# Nanobody side chains at the surface of a ParE-like toxin

The target is a ParE-like toxin from a type II ParDE toxin-antitoxin system of Actinomycetes: MTEWTWEYVPDAEQVVGNMAPEIKHDVERLAQGLADAAAVRHLGDAPVAESGVSRLFNHAEGRLILWYMEHRHLRLVFVVRVQYWPVTDEW

The starting binder is a 116-residue nanobody: EVQLVESGGGLVQAGGSLRLSCAASGSDFSRSWTGWYRQAPGKQRVVVASITQKGKTVYSNSVKGRFTISRDNAKNTVYLQMNSLKPEDTAVYYCWLFNVSLVEYWGQGTQVTVSS

Predicted complex (target, then binder):
């Protein structure tokens, strides 16, 4: 099985740099899940002559939305934006 | 305006080696993903090898163990070392680059011909 990985674009500082460590850990877990899912979805795919980059997708889970793209020739998930909604439990 | 210029193609006997180079300009190469495609006569262009900005490499099954992709960020250049060449490796080889603005660029190609 060809393994997929993921990376922040442009970098971790710009995408999640202002987030608490536990939120970053959750983002990393979700991003790896997206990469694993892409590996299954593209299992057995032959290389194609066209661009391997996808449109922009999102994945919402709990209080996180990850905005990502897939590049199937690089076998990479690009995490380009993360949104987090802290719920105020005091309210 | 990003430009990609391939070089290093030519005629080589089966079992031989070639090293392709692709010089990039007009982009921050160190923050790019890049690779090589090839197109044999009458066939679709297919991926040969790719390298991420962090150095992860991906190879097609047909070239694993024979080809090595590498990059030199100081020279804005990606390389493809092709060893143990076979006639089925005959193709036009294209350099490809994807940058942090999520834009893809392609070179004009360089011909590799492997004679038996």
């Amino acid at each position: 099985m060809t393994e997929w990985t993921w990376e922040y674009v442009p970098d971790a500082e710009q995408v999640v740099g202002n987030m608490a460590p536990e939120i970053k850990h959750d983002v990393e877990r979700l991003a790896q899940g997206l990469a694993d899912a892409a590996a299954v979805r593209h299992l057995g795919d032959a290389p194609v002559a066209e661009s391997g980059v996808s449109r922009l997708f999102n994945h919402a889970e709990g209080r996180l939305i990850l905005w990502y793209m897939e590049h199937r020739h690089l076998r990479l998930v690009f995490v380009v934006r993360v949104q987090y909604w802290p719920v105020t439990d005091e309210w | 305006e990003v430009q990609l210029v391939e070089s290093g193609g030519g005629l080589v006997q089966a079992g031989g080696s070639l090293r392709l180079s692709c010089a990039a300009s007009g982009s921050d190469f160190s923050r790019s993903w890049t690779g090589w495609y090839r197109q044999a006569p009458g066939k679709q262009r297919v991926v040969v090898a790719s390298i991420t900005q962090k150095g992860k490499t991906v190879y097609s099954n047909s070239v694993k163990g024979r080809f090595t992709i590498s990059r030199d960020n100081a020279k804005n250049t990606v390389y493809l070392q092709m060893n143990s060449l076979k006639p089925e490796d005959t193709a036009v080889y294209y350099c490809w680059l994807f940058n942090v603005s999520l834009v893809e660029y392609w070179g004009q190609g360089t011909q590799v011909t492997v004679s038996s």

The site is built from target strands and neighboring loops. One stretch includes T5, E7, V9 and P10, another runs from M69 through H71, H73, L74, R75 and L76 to F78 and V80, and a loop from P47 to V53 adds to the surface. Numbering is sequential along each chain and follows no antibody scheme.

Every structure and binding outcome here comes from computation, not experiment. Each design is compared with its parent, the best design up to that point.

## E104F

Binder E104, in CDR3, hydrogen-bonds to target S51 and H71. Swapping it for phenylalanine is predicted to be deleterious, and the complex has no reliable model. A bulky ring with no hydrogen-bonding groups may be a poor match for this polar spot.

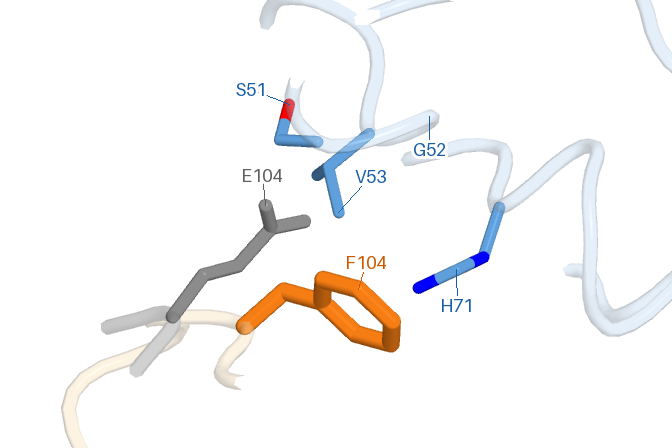
E104F beside target S51, V53 and H71, with the old side chain in gray, the new one in orange and target residues in blue. In every panel, a dashed line is a polar contact in that particular model; only those that persist from model to model count as bonds in the text.

## S50V + E104D

Binder S50, in CDR2, only grazes target H73 and L74, while binder E104 bonds to target S51 and H71. The double swap is expected to reduce affinity. Its placement on the target is uncertain, so contacts cannot say which change matters.

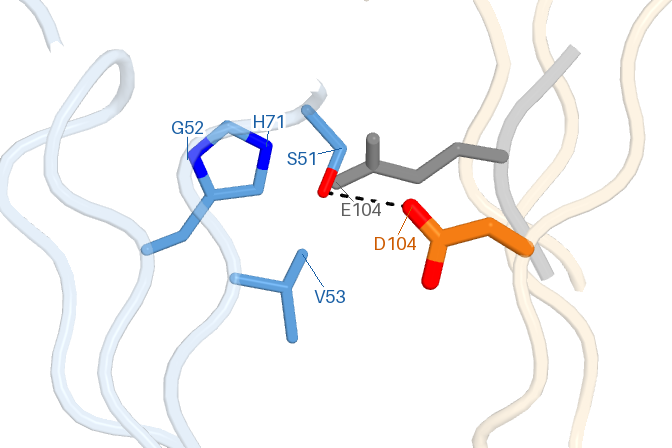
E104D with target S51, G52, V53 and H71.

## K54Y + F98W

Binder K54 (CDR2) lies against target E7, and binder F98 (CDR3) contacts target V53, H71 and F78. This design is expected to be a weaker binder and has no dependable pose. Losing a positive charge near the glutamate or crowding the site with a larger ring could each contribute.

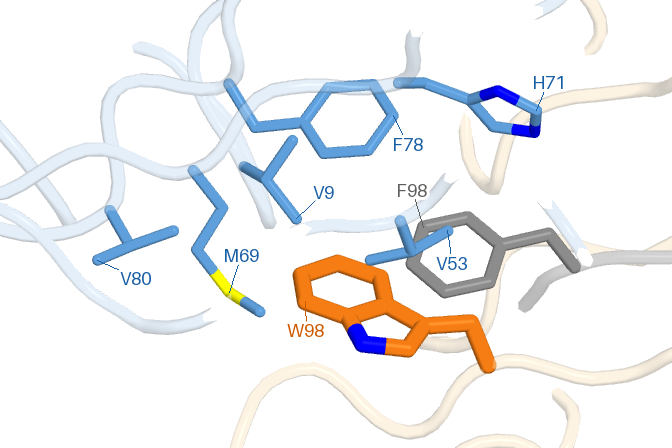
F98W among target V9, V53, M69, H71, F78 and V80.

## W33A + T52V

Binder W33, in CDR1, hydrogen-bonds to target E7 and covers V9, L74, L76 and F78. Binder T52, in CDR2, only brushes target E7, L74 and L76. The pair is predicted to destabilize the complex, and no clear binding mode emerges. Stripping the ring from a hydrophobic patch is the likelier cause, although the swaps are not separated here.

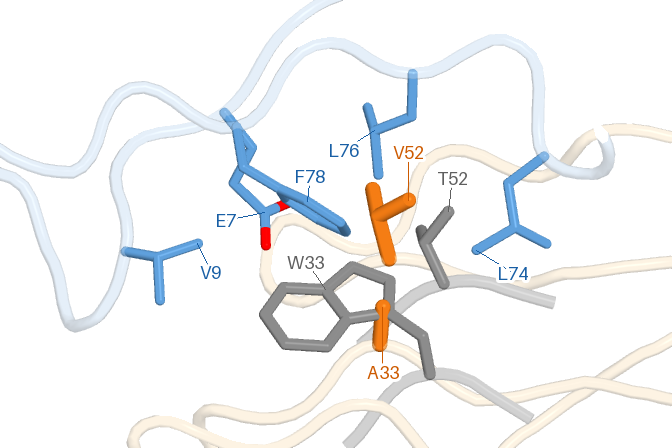
W33A + T52V with target E7, V9, L74, L76 and F78.

## K54F

This swap changes only binder K54, the lysine against target E7. It is predicted to be harmful, leaving no trustworthy pose. Both aromatic replacements remove a positive charge beside an acidic residue, which suggests that lysine is useful here even without a modelled salt bridge.

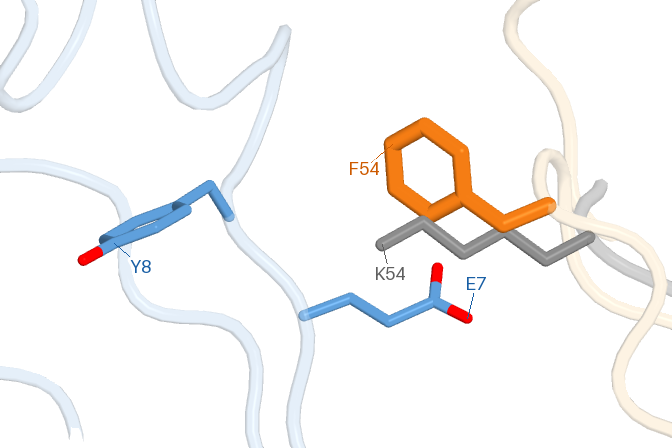
K54F next to target E7 and Y8.

## W33V

Valine alone replaces binder W33, which spans target E7, V9, L74, L76 and F78. The swap is expected to reduce affinity, and the binder cannot be placed with confidence. Valine is hydrophobic but probably too short to cover this patch.

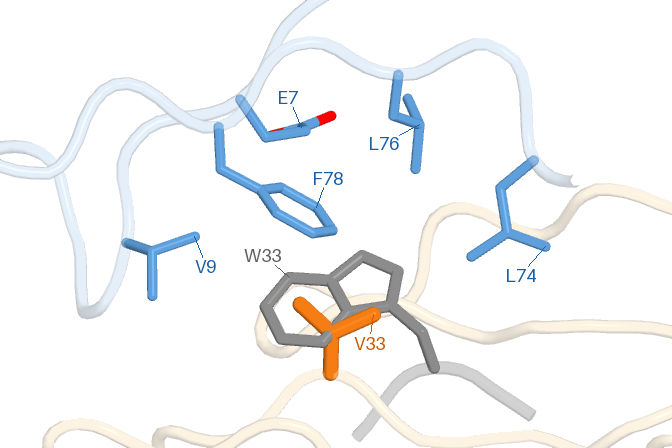
W33V facing target E7, V9, L74, L76 and F78.

## W33Y + Q53R

Binder W33 covers the same patch, while binder Q53, in CDR2, makes only glancing contact with target E7 and P10. Together the swaps are predicted to be strongly beneficial, and this design becomes the parent.

Binder Y33 keeps the hydrogen bond to target E7 and the packing on L74, L76 and F78, though it gives up V9. Binder R53 forms a salt bridge with target E7 and hydrogen-bonds to the backbone of Y8 and P10. Arginine's long reach and several donors suit an acid flanked by backbone carbonyls, so it plausibly drives the gain, but neither swap is tested alone. Elsewhere, binder K56 and V58 gain contact with target T2 and L74 respectively, while binder R45 loses its packing on target A49 and binder E104 its bond to target H71.

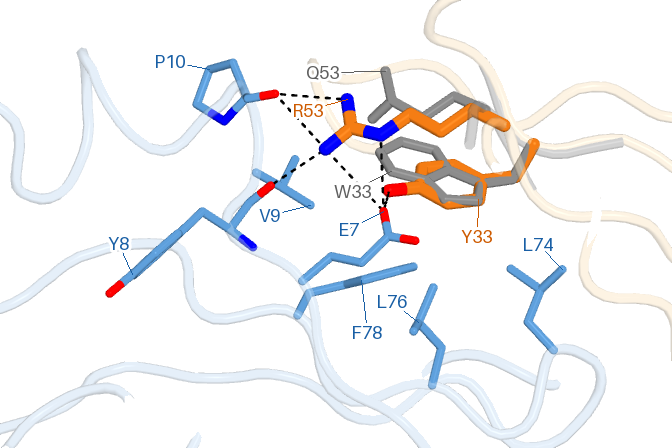
W33Y + Q53R with target E7, Y8, V9, P10, L74, L76 and F78.

## L102F + E104D

In CDR3, binder L102 rests on target M69 and F78, and binder E104 now has no persistent partner. The combination is expected to enhance affinity, and both swaps are carried forward.

Binder F102 retains those contacts and extends to target V9 and V80, whereas binder D104 hardly reaches target S51. Binder K56 also picks up packing on target T5. Fuller coverage of the hydrophobic surface by phenylalanine is the likeliest explanation, though the two contributions are not separated.

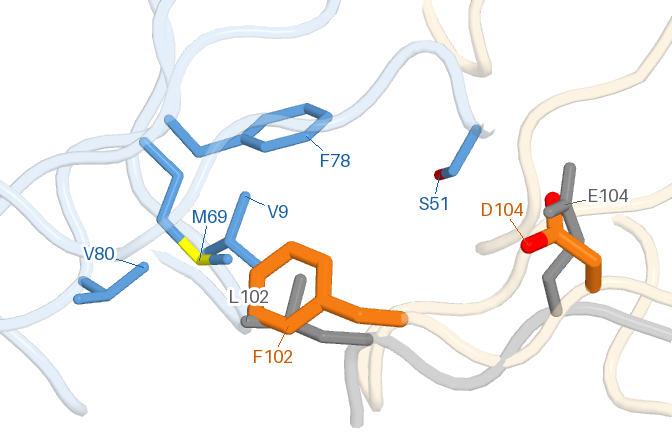
L102F + E104D with target V9, S51, M69, F78 and V80.

## Y33F

Binder Y33 hydrogen-bonds to target E7 and sits on L74, L76 and F78. Removing its hydroxyl is predicted to be neutral, and the parent keeps tyrosine. Phenylalanine loses the bond but preserves all three hydrophobic contacts, suggesting that the ring supplies most of this position's value.

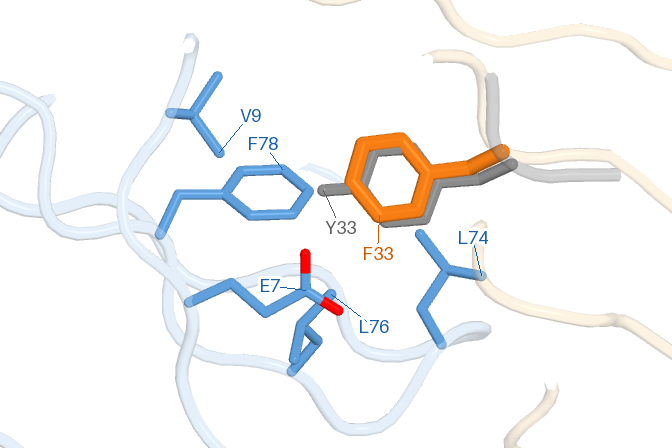
Y33F against target E7, V9, L74, L76 and F78.

## Y33V + K56N

Binder Y33 contacts target E7, L74, L76 and F78. Binder K56, in CDR2, lies along target T2 and T5 and hydrogen-bonds to T5 and the backbone of E3, L74 and R75. A much weaker binder is expected, with no reliable pose. Valine again removes the ring, and asparagine is probably too short to reproduce the lysine's network, so either swap could be costly.

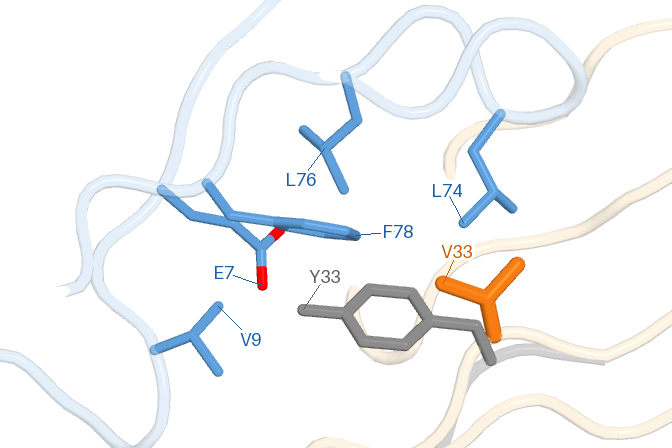
Y33V laid onto the earlier design's pose, with target E7, V9, L74, L76 and F78.

## Y33L + W96T

These swaps replace two binder rings that share target L74: Y33, which also meets target E7, L76 and F78, and W96 in CDR3, which also meets target H71. They are predicted to destabilize the complex severely, and no convincing model results. Smaller side chains probably leave the area around target L74 poorly covered, but their separate effects are unknown.

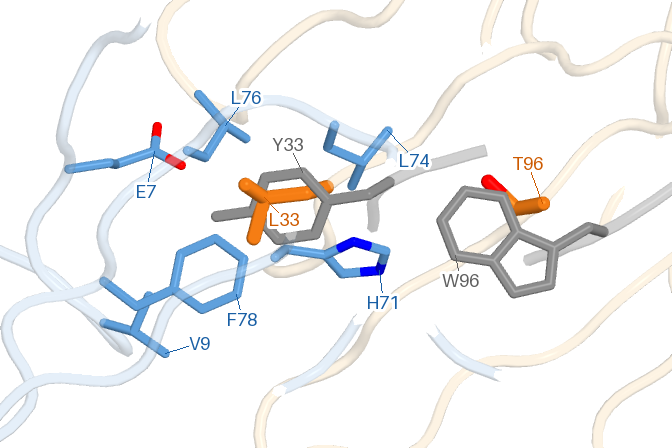
Y33L + W96T with target E7, V9, H71, L74, L76 and F78.

## T52Y

Binder T52 makes only light contact with target L74 and L76. Tyrosine here is predicted to be highly deleterious.

The new ring packs on target T5, L74 and L76 and hydrogen-bonds to the backbone of L74 and R75. However, binder K56 loses its bonds to target E3 and T5, and binder K54 loses contact with target E7. The tyrosine appears to intrude on space that K56 uses, gaining contacts at the expense of more valuable ones.

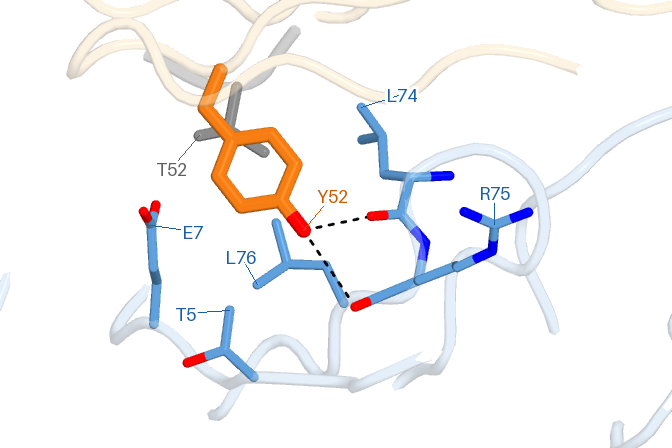
T52Y among target T5, E7, L74, R75 and L76.

## S50V

In this parent, binder S50 hydrogen-bonds to the backbone of target H73. Valine is predicted to be helpful, and it joins the parent.

The hydrogen bond gives way to packing on target L74, and binder K56 loses its packing on target T5. A small hydrophobic group likely suits the leucine better than a hydroxyl does. The parent now holds both S50V and E104D, which were predicted to be harmful together in the starting binder, so their effect seems to depend on the surrounding interface.

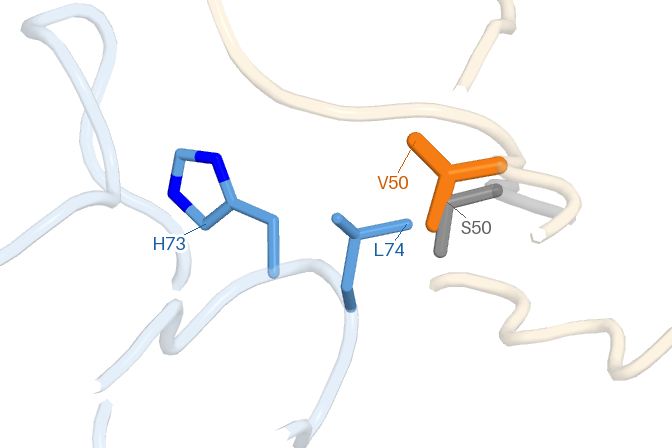
S50V beside target H73 and L74.

## V50E + V100P

Binder V50 touches target L74, and binder V100, in CDR3, touches target V9 and P10. The pair is expected to reduce affinity sharply.

Binder E50 still meets target L74 and adds packing and a hydrogen bond with H73, while binder P100 keeps only target P10. Binder D104 gains a bond to target S51, and binder Y33 loses its packing on target E7. Burying a charge beside leucine may cost more than the new bonds return, and proline may also distort CDR3.

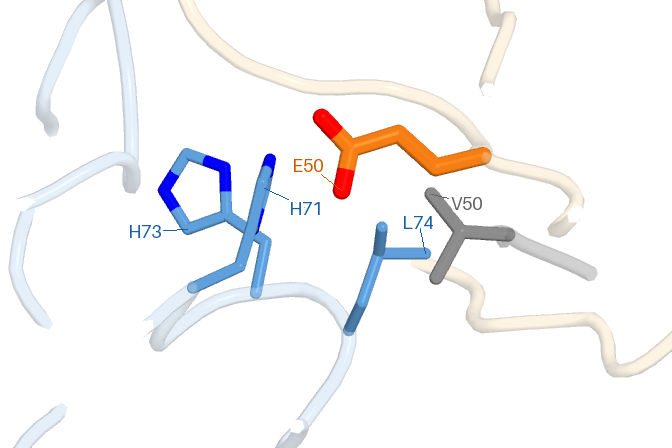
V50E with target H71, H73 and L74.

## F98Y + F102W

Binder F98 contacts target V53, H71 and F78, and binder F102 contacts target V9, M69, F78 and V80. Enlarging both side chains is predicted to be very harmful.

Binder Y98 loses target V53, and binder W102 retains only target M69. Packing also disappears between binder Y37 and V47 and target H73, and between binder W96 and target H71. Such scattered losses suggest that the larger groups fit poorly and shift the binder, though neither can be singled out.

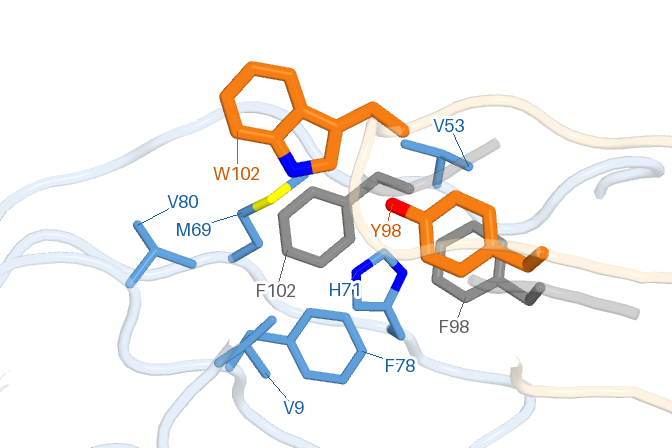
F98Y + F102W with target V9, V53, M69, H71, F78 and V80.

## R53F + V58W

Binder R53 pairs with target E7 and bonds to the backbone of Y8 and P10. Binder V58, in CDR2, rests on target L74 and R75. This design is expected to be a far weaker binder, and its pose is unresolved. Phenylalanine can make none of the arginine's polar interactions, which probably accounts for part of the loss.

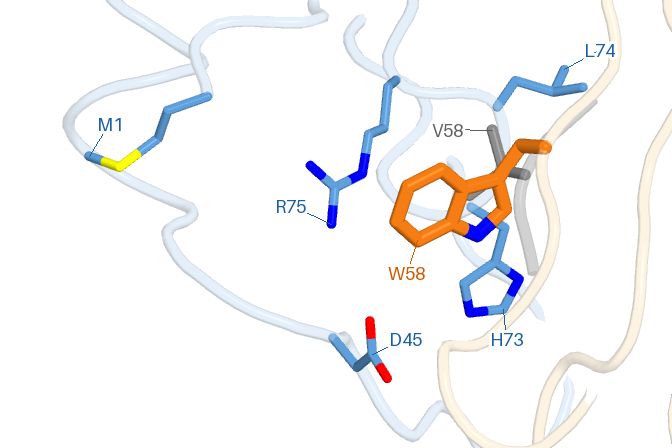
V58W with target M1, D45, H73, L74 and R75.

## V58W

Here binder R53 stays, and only V58, against target L74 and R75, changes. The swap is predicted to be deleterious, though less so than in combination with R53F.

Tryptophan touches target R75 but not L74, and binder K56 loses its bonds to the backbone of both. As at position 52, extra bulk seems to disturb the lysine. The milder outcome also supports a real contribution from binder R53.

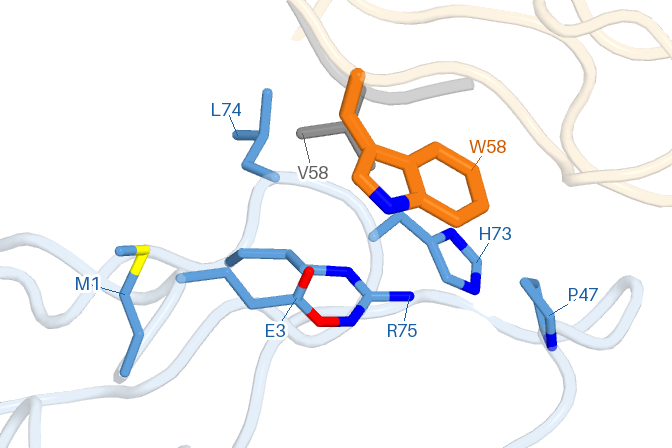
V58W near target M1, E3, P47, H73, L74 and R75.

## V58E + F98Y

Binder V58 meets target L74 and R75, and binder F98 meets target V53, H71 and F78. A large drop in affinity is expected from these swaps.

Binder E58 keeps its packing and adds a salt bridge to target R75, while binder Y98 again loses target V53. Binder W96 gains contact with target H73, but binder Y37 loses both its bond and its packing there, and binder Y33 no longer packs on target E7. Both designs containing Y98 disturb binder Y37, which casts suspicion on the added hydroxyl without isolating it.

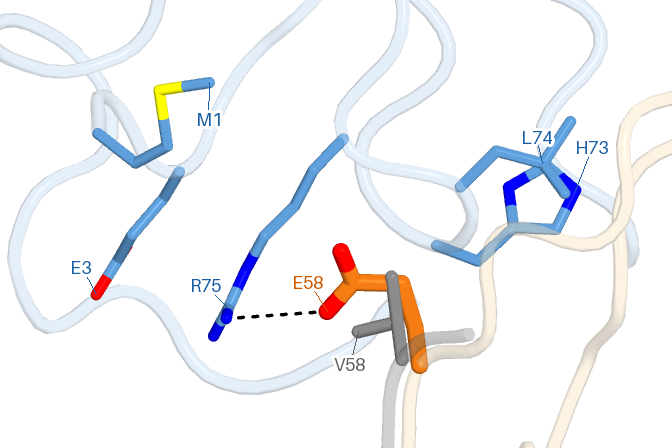
V58E with target M1, E3, H73, L74 and R75.

## Y33W + F98M

Binder Y33 contacts target E7, L74, L76 and F78, and binder F98 contacts target V53, H71 and F78. The pair is predicted to be harmless but no improvement, so the parent stands.

Binder W33 keeps the tyrosine's interactions and regains target V9. Binder M98 holds target H71 and F78 but loses V53. Both swaps may be tolerated, or a gain may offset a loss. Losing target V53 therefore seems insufficient by itself to explain the Y98 designs.

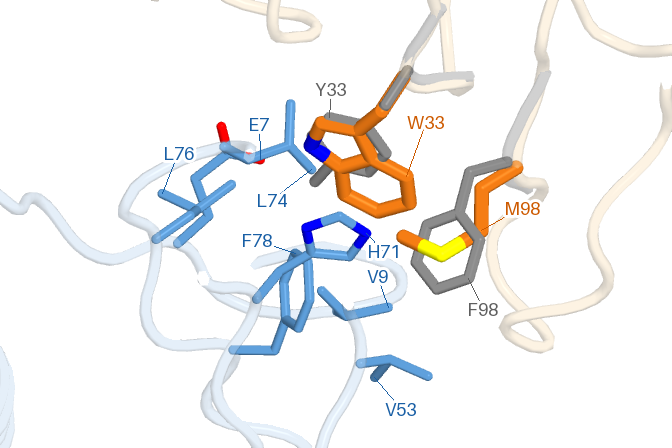
Y33W + F98M with target E7, V9, V53, H71, L74, L76 and F78.

## The resulting design

The best design carries W33Y + S50V + Q53R + L102F + E104D. It is expected to be a much stronger binder than the start, and its interface is modelled with confidence.

Its sequence is: EVQLVESGGGLVQAGGSLRLSCAASGSDFSRSYTGWYRQAPGKQRVVVAVITRKGKTVYSNSVKGRFTISRDNAKNTVYLQMNSLKPEDTAVYYCWLFNVSFVDYWGQGTQVTVSS

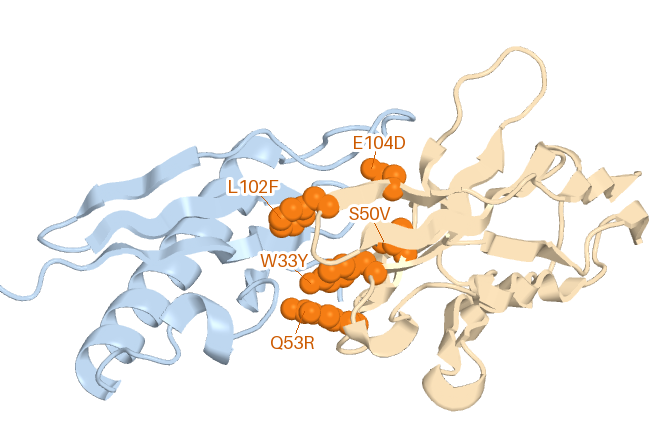
The whole final complex, with the target in pale blue, the binder in pale orange and side chains that differ from the start as orange spheres.

## What this target wants from a binder

The predictions favor close hydrophobic coverage of target V9, M69, L74, L76, F78 and V80. Binder position 33 needs an aromatic ring, with its hydrogen bond apparently optional. Phenylalanine suits positions 98 and 102, and methionine may also serve at 98. Binder W96 and valines at 50, 58 and 100 complete the packing.

Around that surface, the predictions favor long, positively charged side chains: binder R53 and K54 at target E7, and binder K56 reaching target T5 and nearby backbone. The final model also pairs binder R31 with target D11, and sets framework residues Y37, R45 and V47 against target H73, A49 and P47 respectively. These four binder positions are never varied, so their importance is untested.

The predictions argue against small or aliphatic residues at binder position 33, aromatics at 54, and bulky rings at 52 or 58, where they disturb K56. Glutamate at 50 or 58, phenylalanine at 53, proline at 100 and enlarged rings at 98 or 102 also appear unfavorable, though each occurs only alongside another swap. A new hydrogen bond or salt bridge is no guarantee of higher predicted affinity when established contacts are lost with it.